# Reshaping a nanobody's binding loops, one trial at a time

The target is a double-stranded RNA-binding motif (DRBM) domain-containing protein from Mycenaceae, and the sequence may be one domain of it. Domains of this family typically fold as two helices packed against a small β-sheet.

Target sequence: MASSVTRMNNYLQSKGQAHLLSWSESSSGPSNQIAWTIQCKVDGDVLGTGVADTKASAREAAASQALQTLGL

The site considered here draws on helices (Tyr11, Leu12, Lys15, Gln17, Leu20, Gln65, Thr69, Leu70), strands (Val42, Asp45, Val46, Leu47, Gly48) and a loop (Asp43). It is largely greasy, with two acidic residues and a lysine among the nonpolar ones.

The binder is a nanobody, which reaches its target mainly through three loops, CDR1, CDR2 and CDR3. Its residues are numbered straight along the chain, not by an antibody scheme.

Starting binder: QVQLVESGGGSAQPGGSLRLSCAVSGSGIAVLAAGWFRQAPGKQRELVARISRSGDDINYADSVKGRFTISRDNGWNTVYLQSNSLKPEDSAVYYCNVRVLNLETIRKADYWGQGTQVTVSS

Predicted complex (target, then binder):
């Protein structure tokens, strides 16, 4: 099963709008407990936010929430 | 097509409270932001409060800070304005606004309600 990040890319690509997908990243917390916050954005608007101990997991969570916002 | 239905307006005494609601309906859209604007006779429409999905940011007009609270349900199907400590200056027609993303075209659009009157006695 494709990741939520891949599904977001595929969805926008199917609409000819893949270039509108972008991500923001920030981190917080002490070095041994870093929390990454990633936002999945379409045309600058946040559709999903993910928080996790790795960037990859946070991005996947953000994409998953964005898919829910889109009803996918 | 997106439809917005405002409710909760009416008359209040100074110092009173009203809770405005805006029901958002429509298919094929995702709500990106919602807000309340108001317009008194002879004046321009002004922002009262706005909430956006971008970091769940909330903005208020200076004239209502500490008195008004904007909120929404988890699904962004309803947006609220809790209006406390009302003053005669708050009398206006209040309009709900939502910004949506069209899921097919990936285009953004703003929609407006028809307005609900708030009247605070002097």
């Amino acid at each position: 099963m494709a990741s939520s990040v891949t599904r977001m890319n595929n969805y926008l690509q199917s609409k000819g709008q893949a270039h509108l997908l972008s991500w923001s990243e920030s981190s917080s917390g002490p070095s041994n407990q870093i929390a990454w916050t990633i936002q999945c954005k379409v045309d600058g608007d946040v559709l999903g936010t993910g928080v996790a101990d790795t960037k990859a997991s946070a991005r996947e969570a953000a994409a998953s929430q964005a898919l829910q916002t889109l009803g996918l | 097509q997106v439809q917005l239905v405002e409710s909760g307006g009416g008359s209040a005494q100074p110092g009173g409270s009203l809770r405005l609601s805006c029901a958002v309906s429509g298919s094929g859209i995702a709500v990106l932001a919602a807000g309340w604007f108001r317009q008194a006779p002879g004046k321009q429409r002004e922002l009262v409060a706005r909430i956006s999905r971008s970091g769940d940011d909330i903005n208020y007009a200076d004239s209502v800070k500490g008195r008004f609270t904007i909120s929404r349900d988890n699904g962004w199907n309803t947006v609220y304005l809790q209006s406390n400590s009302l003053k005669p200056e708050d009398s206006a027609v209040y309009y709900c606004n939502v910004r949506v993303l069209n899921l097919e075209t990936i285009r953004k659009a703003d929609y407006w309600g028809q307005g609900t009157q708030v009247t605070v006695s002097s």

Structures and outcomes alike are computed, not measured: each binding effect is judged from a predicted complex and how favorable its interface looks. The starting binder is the first "current lead", and its predicted placement on the target is too uncertain for contacts to be read.

## Trial 1: p.Leu32His

This mutation replaces a greasy CDR1 leucine of the binder with histidine, which is polar and aromatic. Predicted binding is weaker, so the current lead stays as it is. Neither version has a dependable placement on the target, so the contacts cannot say why.

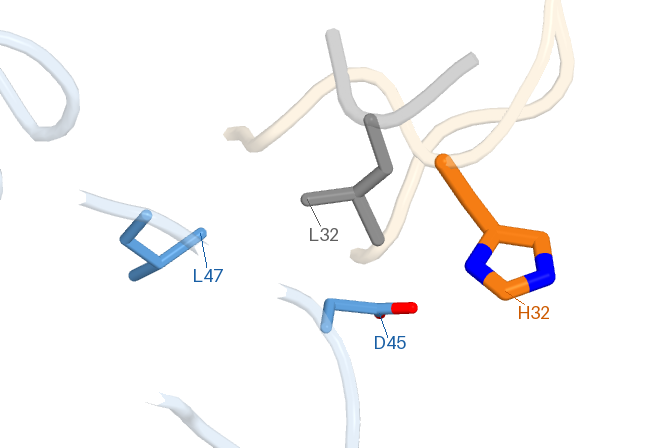
Close-up of p.Leu32His, with the old side chain in gray, the new one in orange and target residues Asp45 and Leu47 in blue. In every panel, a dashed line is a polar contact in that particular model; the text goes by what most predictions agree on, which may be fewer bonds.

## Trial 2: p.Thr105Ser

In the binder's CDR3, threonine gives way to serine, which keeps the hydroxyl but drops a methyl group. The variant scores level with the current lead, which is kept. The change is chemically small, but with no reliable pose on either side, its effect at the interface remains unknown.

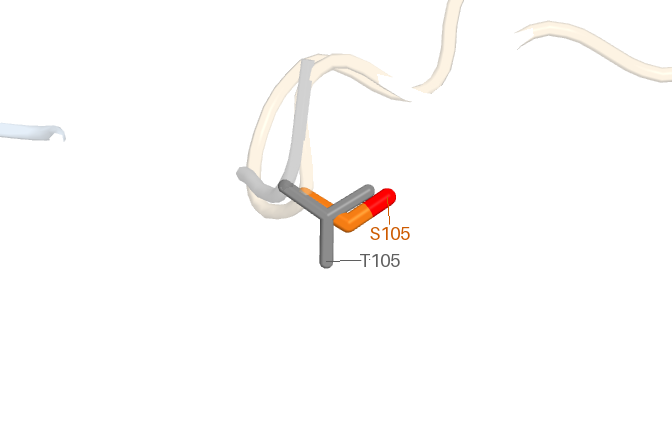
Close-up of p.Thr105Ser, with no target residue close enough to be drawn.

## Trial 3: p.Lys108Arg

Here one positively charged CDR3 side chain replaces another. The arginine variant is a poorer predicted binder than the current lead and is not carried forward. Charge is preserved, so charge alone does not account for the drop, and the uncertain poses offer no further clue.

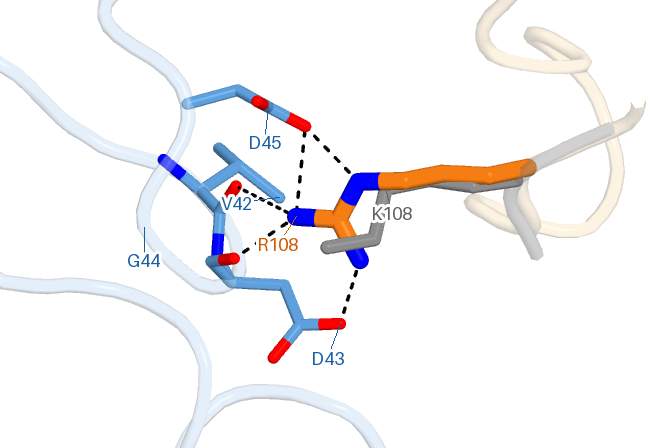
Close-up of p.Lys108Arg near target residues Val42, Asp43, Gly44 and Asp45.

## Trial 4: p.Ser54Phe

A small, polar CDR2 serine becomes a large, aromatic phenylalanine. The mutation is predicted to stabilize the complex, and it enters the current lead. The serine had no readable contacts. In the new model, Phe54 lies against the target's Val46, Leu47, Gly48 and Gln65. A plausible reason is that a broad nonpolar ring suits this mostly greasy strand surface better than a small hydroxyl does.

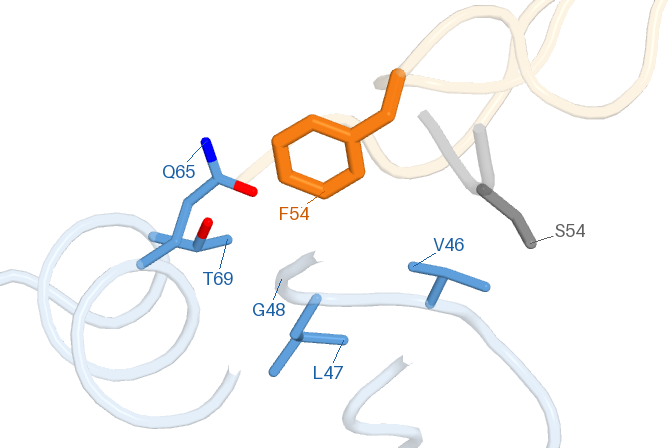
Close-up of p.Ser54Phe, with the old binder laid onto the new pose, near target residues Val46, Leu47, Gly48, Gln65 and Thr69.

## Trial 5: p.Leu103Val

Within CDR3, leucine is shortened to valine. The variant scores far above the current lead and replaces it. At both stages, residue 103 hydrogen-bonds to the target's Tyr11 through its own backbone and its side chain packs against Leu70; valine also packs against Tyr11. Elsewhere, Ala30 gains contact with Thr69 and Ile106 with Lys15, while Asp56, Glu104 and Thr105 each lose a hydrogen bond, to Gln39, Lys15 and Gln17 respectively. The smaller side chain may fit better here, though the other shifts blur the explanation.

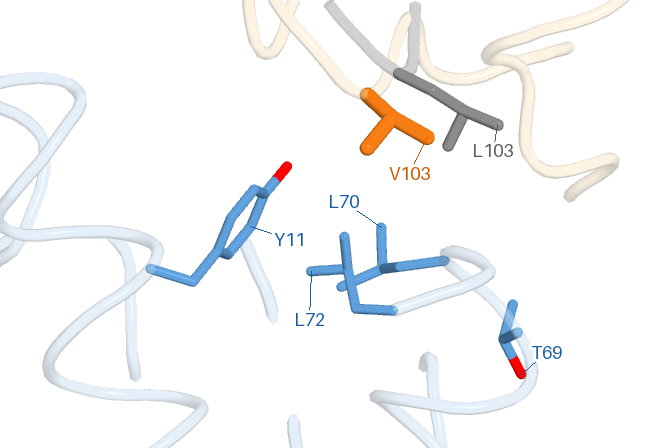
Close-up of p.Leu103Val near target residues Tyr11, Thr69, Leu70 and Leu72.

## Trial 6: p.Ala30Val + p.Arg53Leu

This pair enlarges a small CDR1 side chain and swaps a charged CDR2 arginine for greasy leucine. Together they give stronger predicted binding, and both join the current lead. Ala30 touched only Thr69 of the target; Val30 reaches Leu70 as well. Arg53 packed against Thr69, whereas Leu53 packs against Leu47. Lys108 loses its packing on Asp45. Added nonpolar contact probably helps, but the trial cannot divide the credit between the two mutations.

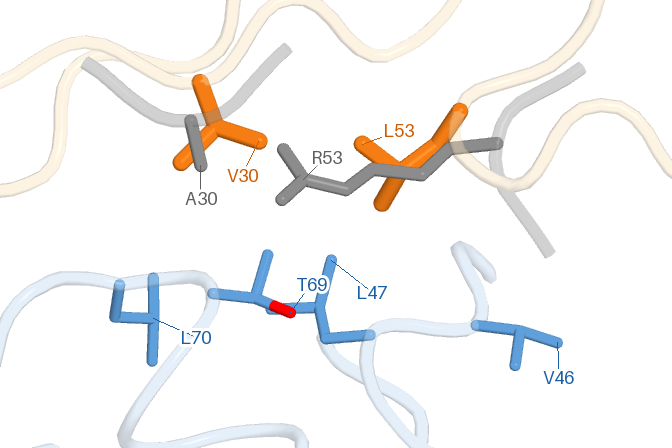
Close-up of p.Ala30Val + p.Arg53Leu near target residues Val46, Leu47, Thr69 and Leu70.

## Trial 7: p.Leu53Phe + p.Leu101Tyr

Two leucines, one in CDR2 and one in CDR3, become larger aromatic residues. The double variant scores far below the current lead, which stands. Leu53 packed on the target's Leu47, but Phe53 finds no lasting contact. Leu101 only grazed Leu47 and Leu70, while Tyr101 hydrogen-bonds to Tyr11 and packs on Val42 and Leu70. Nearby, Phe54 trades Gln65 for Thr69. The lost Leu47 contact may contribute, but the two mutations cannot be separated.

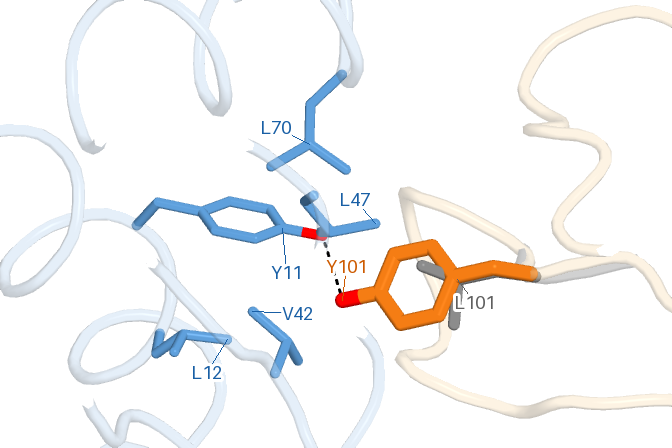
Close-up of p.Leu101Tyr near target residues Tyr11, Leu12, Val42, Leu47 and Leu70.

## Trial 8: p.Phe54Ser

This mutation returns CDR2 position 54 to the serine of the starting binder, now among the newer side chains. It is predicted to destabilize the complex, and Phe54 is retained. In the current lead, Phe54 packs on the target's Val46, Leu47 and Gln65; Ser54 holds none of them. The likely reason is simple: serine is too small and polar to replace that nonpolar contact.

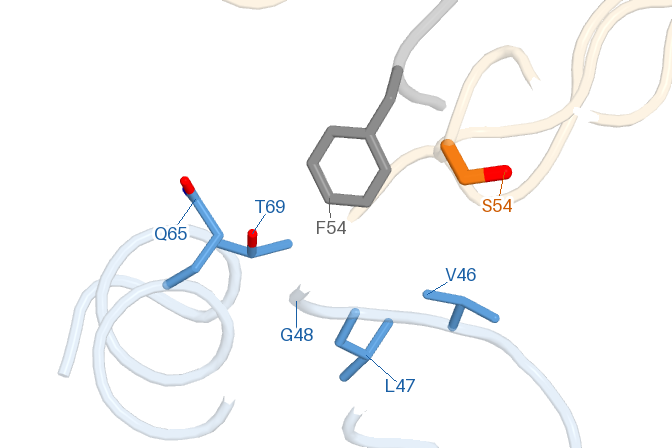
Close-up of p.Phe54Ser near target residues Val46, Leu47, Gly48, Gln65 and Thr69.

## Trial 9: p.Phe54Arg + p.Lys108Thr

A CDR2 aromatic becomes positively charged while a CDR3 lysine becomes neutral. The pair is a far poorer predicted binder, and the current lead is unchanged. Arg54 hydrogen-bonds to Thr69 and to the backbone of Gln65, but Phe54's packing on Val46 and Leu47 is gone. Lys108 formed salt bridges with the target's Asp43 and Asp45; Thr108 keeps only a hydrogen bond to Asp43. The binder's Arg99 picks up a salt bridge with Asp45, while Val30 loses Thr69 and Leu70. Losing both greasy contact and charge pairing may explain the fall, without showing which matters more.

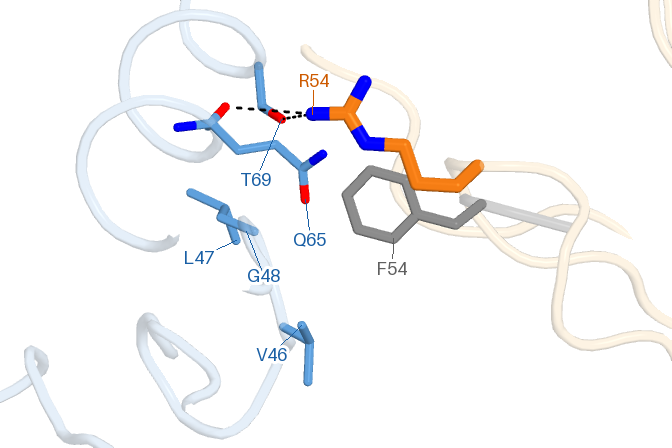
Close-up of p.Phe54Arg near target residues Val46, Leu47, Gly48, Gln65 and Thr69.

## Trial 10: p.Ile106Trp

A mid-sized CDR3 isoleucine becomes tryptophan, the largest side chain. Predicted binding is far weaker, so isoleucine stays. Ile106 packs on the target's Tyr11, Leu12 and Lys15. Trp106 keeps the first two, gives up Lys15 and adds Gln17, Val42 and Leu70. Meanwhile Val103 loses its packing on Tyr11 and Leu70, and Val30 also leaves Leu70. The extra bulk may crowd out these neighbors.

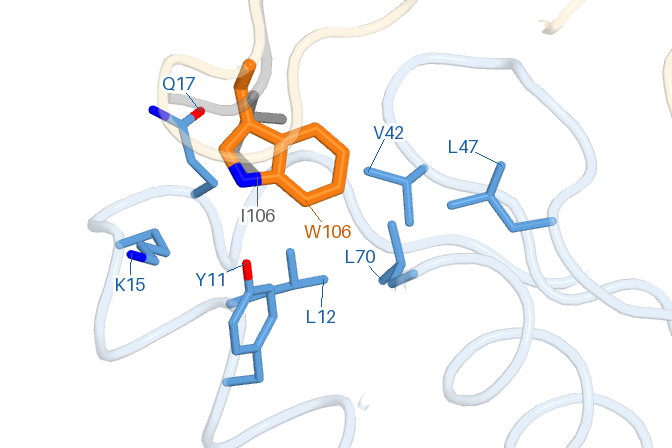
Close-up of p.Ile106Trp near target residues Tyr11, Leu12, Lys15, Gln17, Val42, Leu47 and Leu70.

## Trial 11: p.Leu32Thr

CDR1 position 32 is tested again, this time with a smaller, polar threonine. The variant scores below the current lead and is set aside. Leu32 packs on the target's Asp45; Thr32 does too, and adds a hydrogen bond to it. Phe54 also gains Gly48, and Asp56 gains a hydrogen bond to Gln39. These contacts do not explain the weaker prediction.

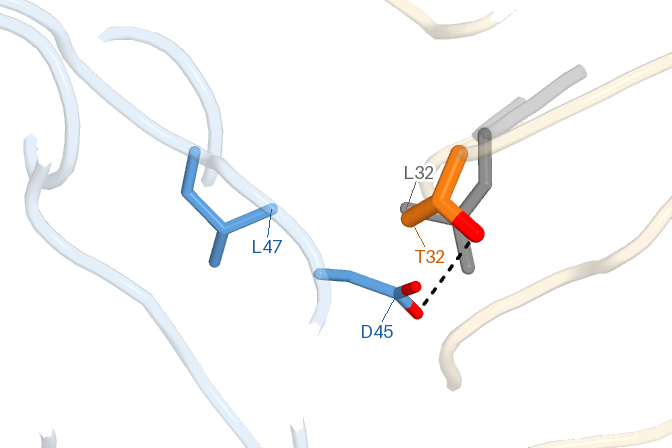
Close-up of p.Leu32Thr near target residues Asp45 and Leu47.

## Trial 12: p.Leu53Ile

Leucine and isoleucine are equally greasy and have the same number of atoms, differing only in where the side chain branches. At this CDR2 position, isoleucine makes a poorer predicted binder, and the current lead keeps Leu53. The leucine packs on the target's Leu47, while Ile53 merely brushes Val46 and Thr69. Side-chain shape, rather than greasiness, is the probable difference.

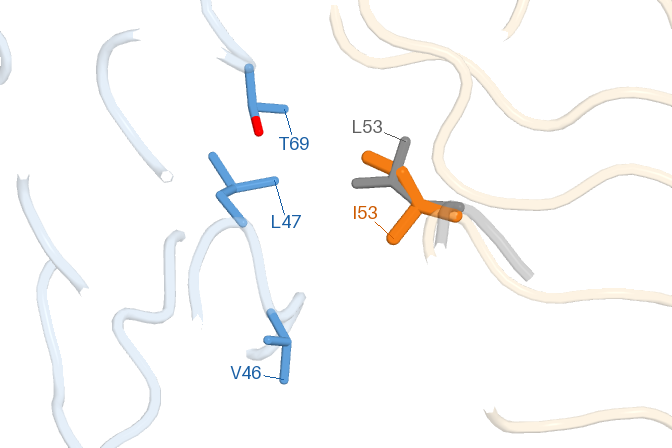
Close-up of p.Leu53Ile near target residues Val46, Leu47 and Thr69.

## Trial 13: p.Glu104Tyr

A negatively charged CDR3 glutamate is exchanged for a neutral aromatic. The outcome is essentially unchanged, and the current lead keeps its glutamate. Glu104 forms a salt bridge with the target's Lys15, whereas Tyr104 makes only slight contact with it. This suggests that the salt bridge adds little net benefit in the prediction.

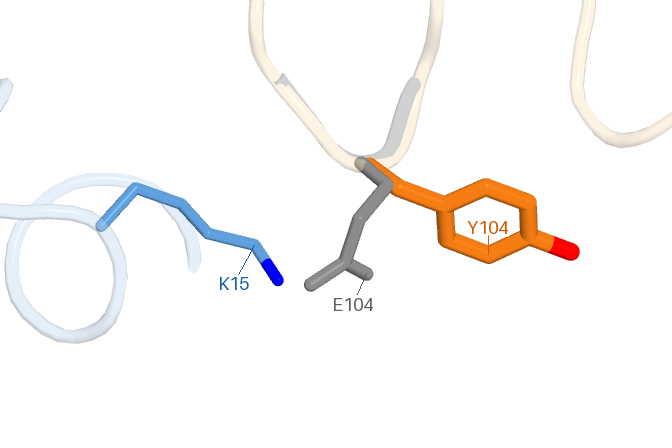
Close-up of p.Glu104Tyr near target residue Lys15.

## Trial 14: p.Phe54Leu + p.Ile106Met

Both replacements, one in CDR2 and one in CDR3, are nonpolar. The combination is predicted to destabilize the complex strongly, and neither mutation is adopted. Phe54's contacts with Val46, Leu47 and Gln65 shrink to Leu54 packing on Gly48. Ile106's contacts with Tyr11, Leu12 and Lys15 give way to Met106 packing on Gln17, and Val103 loses Tyr11. The reduced greasy contact is a reasonable explanation, but the share due to each mutation is unknown.

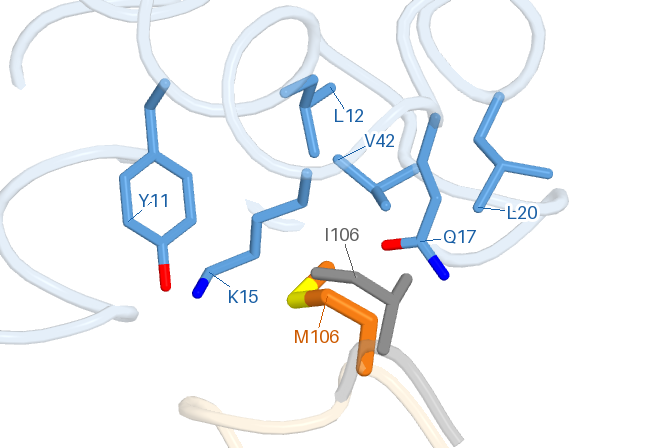
Close-up of p.Ile106Met near target residues Tyr11, Leu12, Lys15, Gln17, Leu20 and Val42.

## Trial 15: p.Phe54Tyr

Tyrosine keeps the aromatic ring at CDR2 position 54 and adds a hydroxyl. Even so, predicted binding is weaker, and phenylalanine remains. Tyr54 still packs on the target's Leu47 and Gln65 and gains hydrogen bonds to Thr69 and the backbone of Leu47, but it loses Val46. The added polarity may suit this greasy patch less well, despite the new hydrogen bonds.

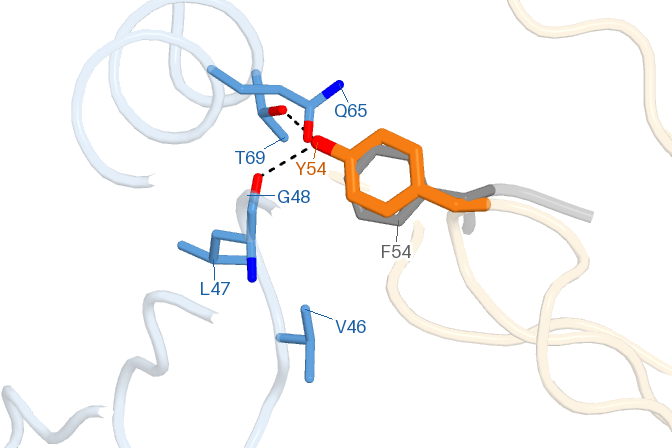
Close-up of p.Phe54Tyr near target residues Val46, Leu47, Gly48, Gln65 and Thr69.

## Trial 16: p.Val30Tyr

A compact CDR1 valine is replaced by a much larger, partly polar tyrosine. The variant scores far below the current lead, which keeps Val30. That valine packs on the target's Thr69 and Leu70. With tyrosine, the predicted placement becomes too uncertain to read, so the contacts show no specific cause, though the added size may be poorly tolerated.

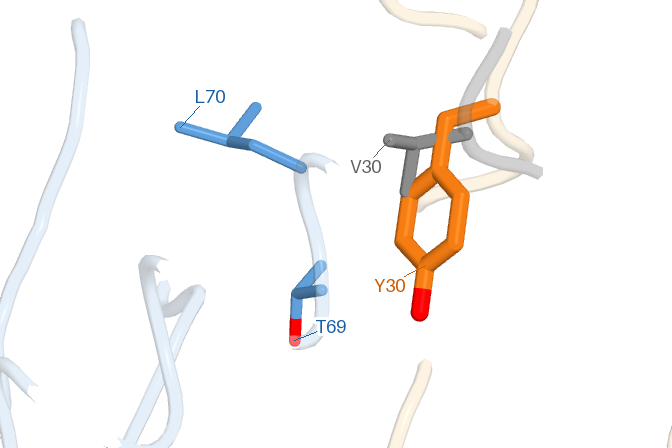
Close-up of p.Val30Tyr near target residues Thr69 and Leu70.

## The final binder

The best design overall is the lead from Trial 6, carrying p.Ala30Val, p.Arg53Leu, p.Ser54Phe and p.Leu103Val. It scores far above the starting binder, and its interface is predicted with confidence.

Final binder: QVQLVESGGGSAQPGGSLRLSCAVSGSGIVVLAAGWFRQAPGKQRELVARISLFGDDINYADSVKGRFTISRDNGWNTVYLQSNSLKPEDSAVYYCNVRVLNVETIRKADYWGQGTQVTVSS

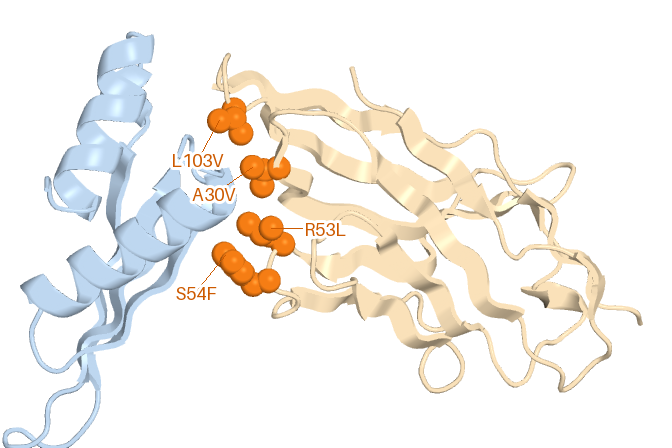
The whole final complex, with the target in pale blue, the binder in pale orange and the side chains that differ from the start as orange spheres.

## What this target wants from a binder

The predictions favor a greasy core with positive charge at its edge. Position 54 is the clearest case: phenylalanine covers Val46, Leu47 and Gln65 of the target, and serine or tyrosine alone does worse. Arginine and leucine also fail there, though only alongside a second mutation.

Beside it, position 53 favors leucine, which meets Leu47; isoleucine is worse, and phenylalanine falls in a double mutant. Position 30 appears to want a compact nonpolar side chain against Thr69 and Leu70. Valine arrives there with another mutation, so its own share is unproven, but tyrosine alone is far worse.

In CDR3, valine at 103 is strongly favored over leucine, next to Tyr11 and Leu70. Isoleucine at 106 suits Tyr11, Leu12 and Lys15; tryptophan is far worse, and methionine fails in a pair. Lysine at 108 faces Asp43 and Asp45, so a positive charge makes sense, but the evidence is softer: arginine was tested before a reliable pose existed, and threonine only in a pair.

Leucine at 32 outscores both histidine and threonine, for reasons the contacts leave open. Position 104 tolerates a change from glutamate to tyrosine. Overall, the predictions advise against giving up snug nonpolar contact for extra bulk or a few new hydrogen bonds.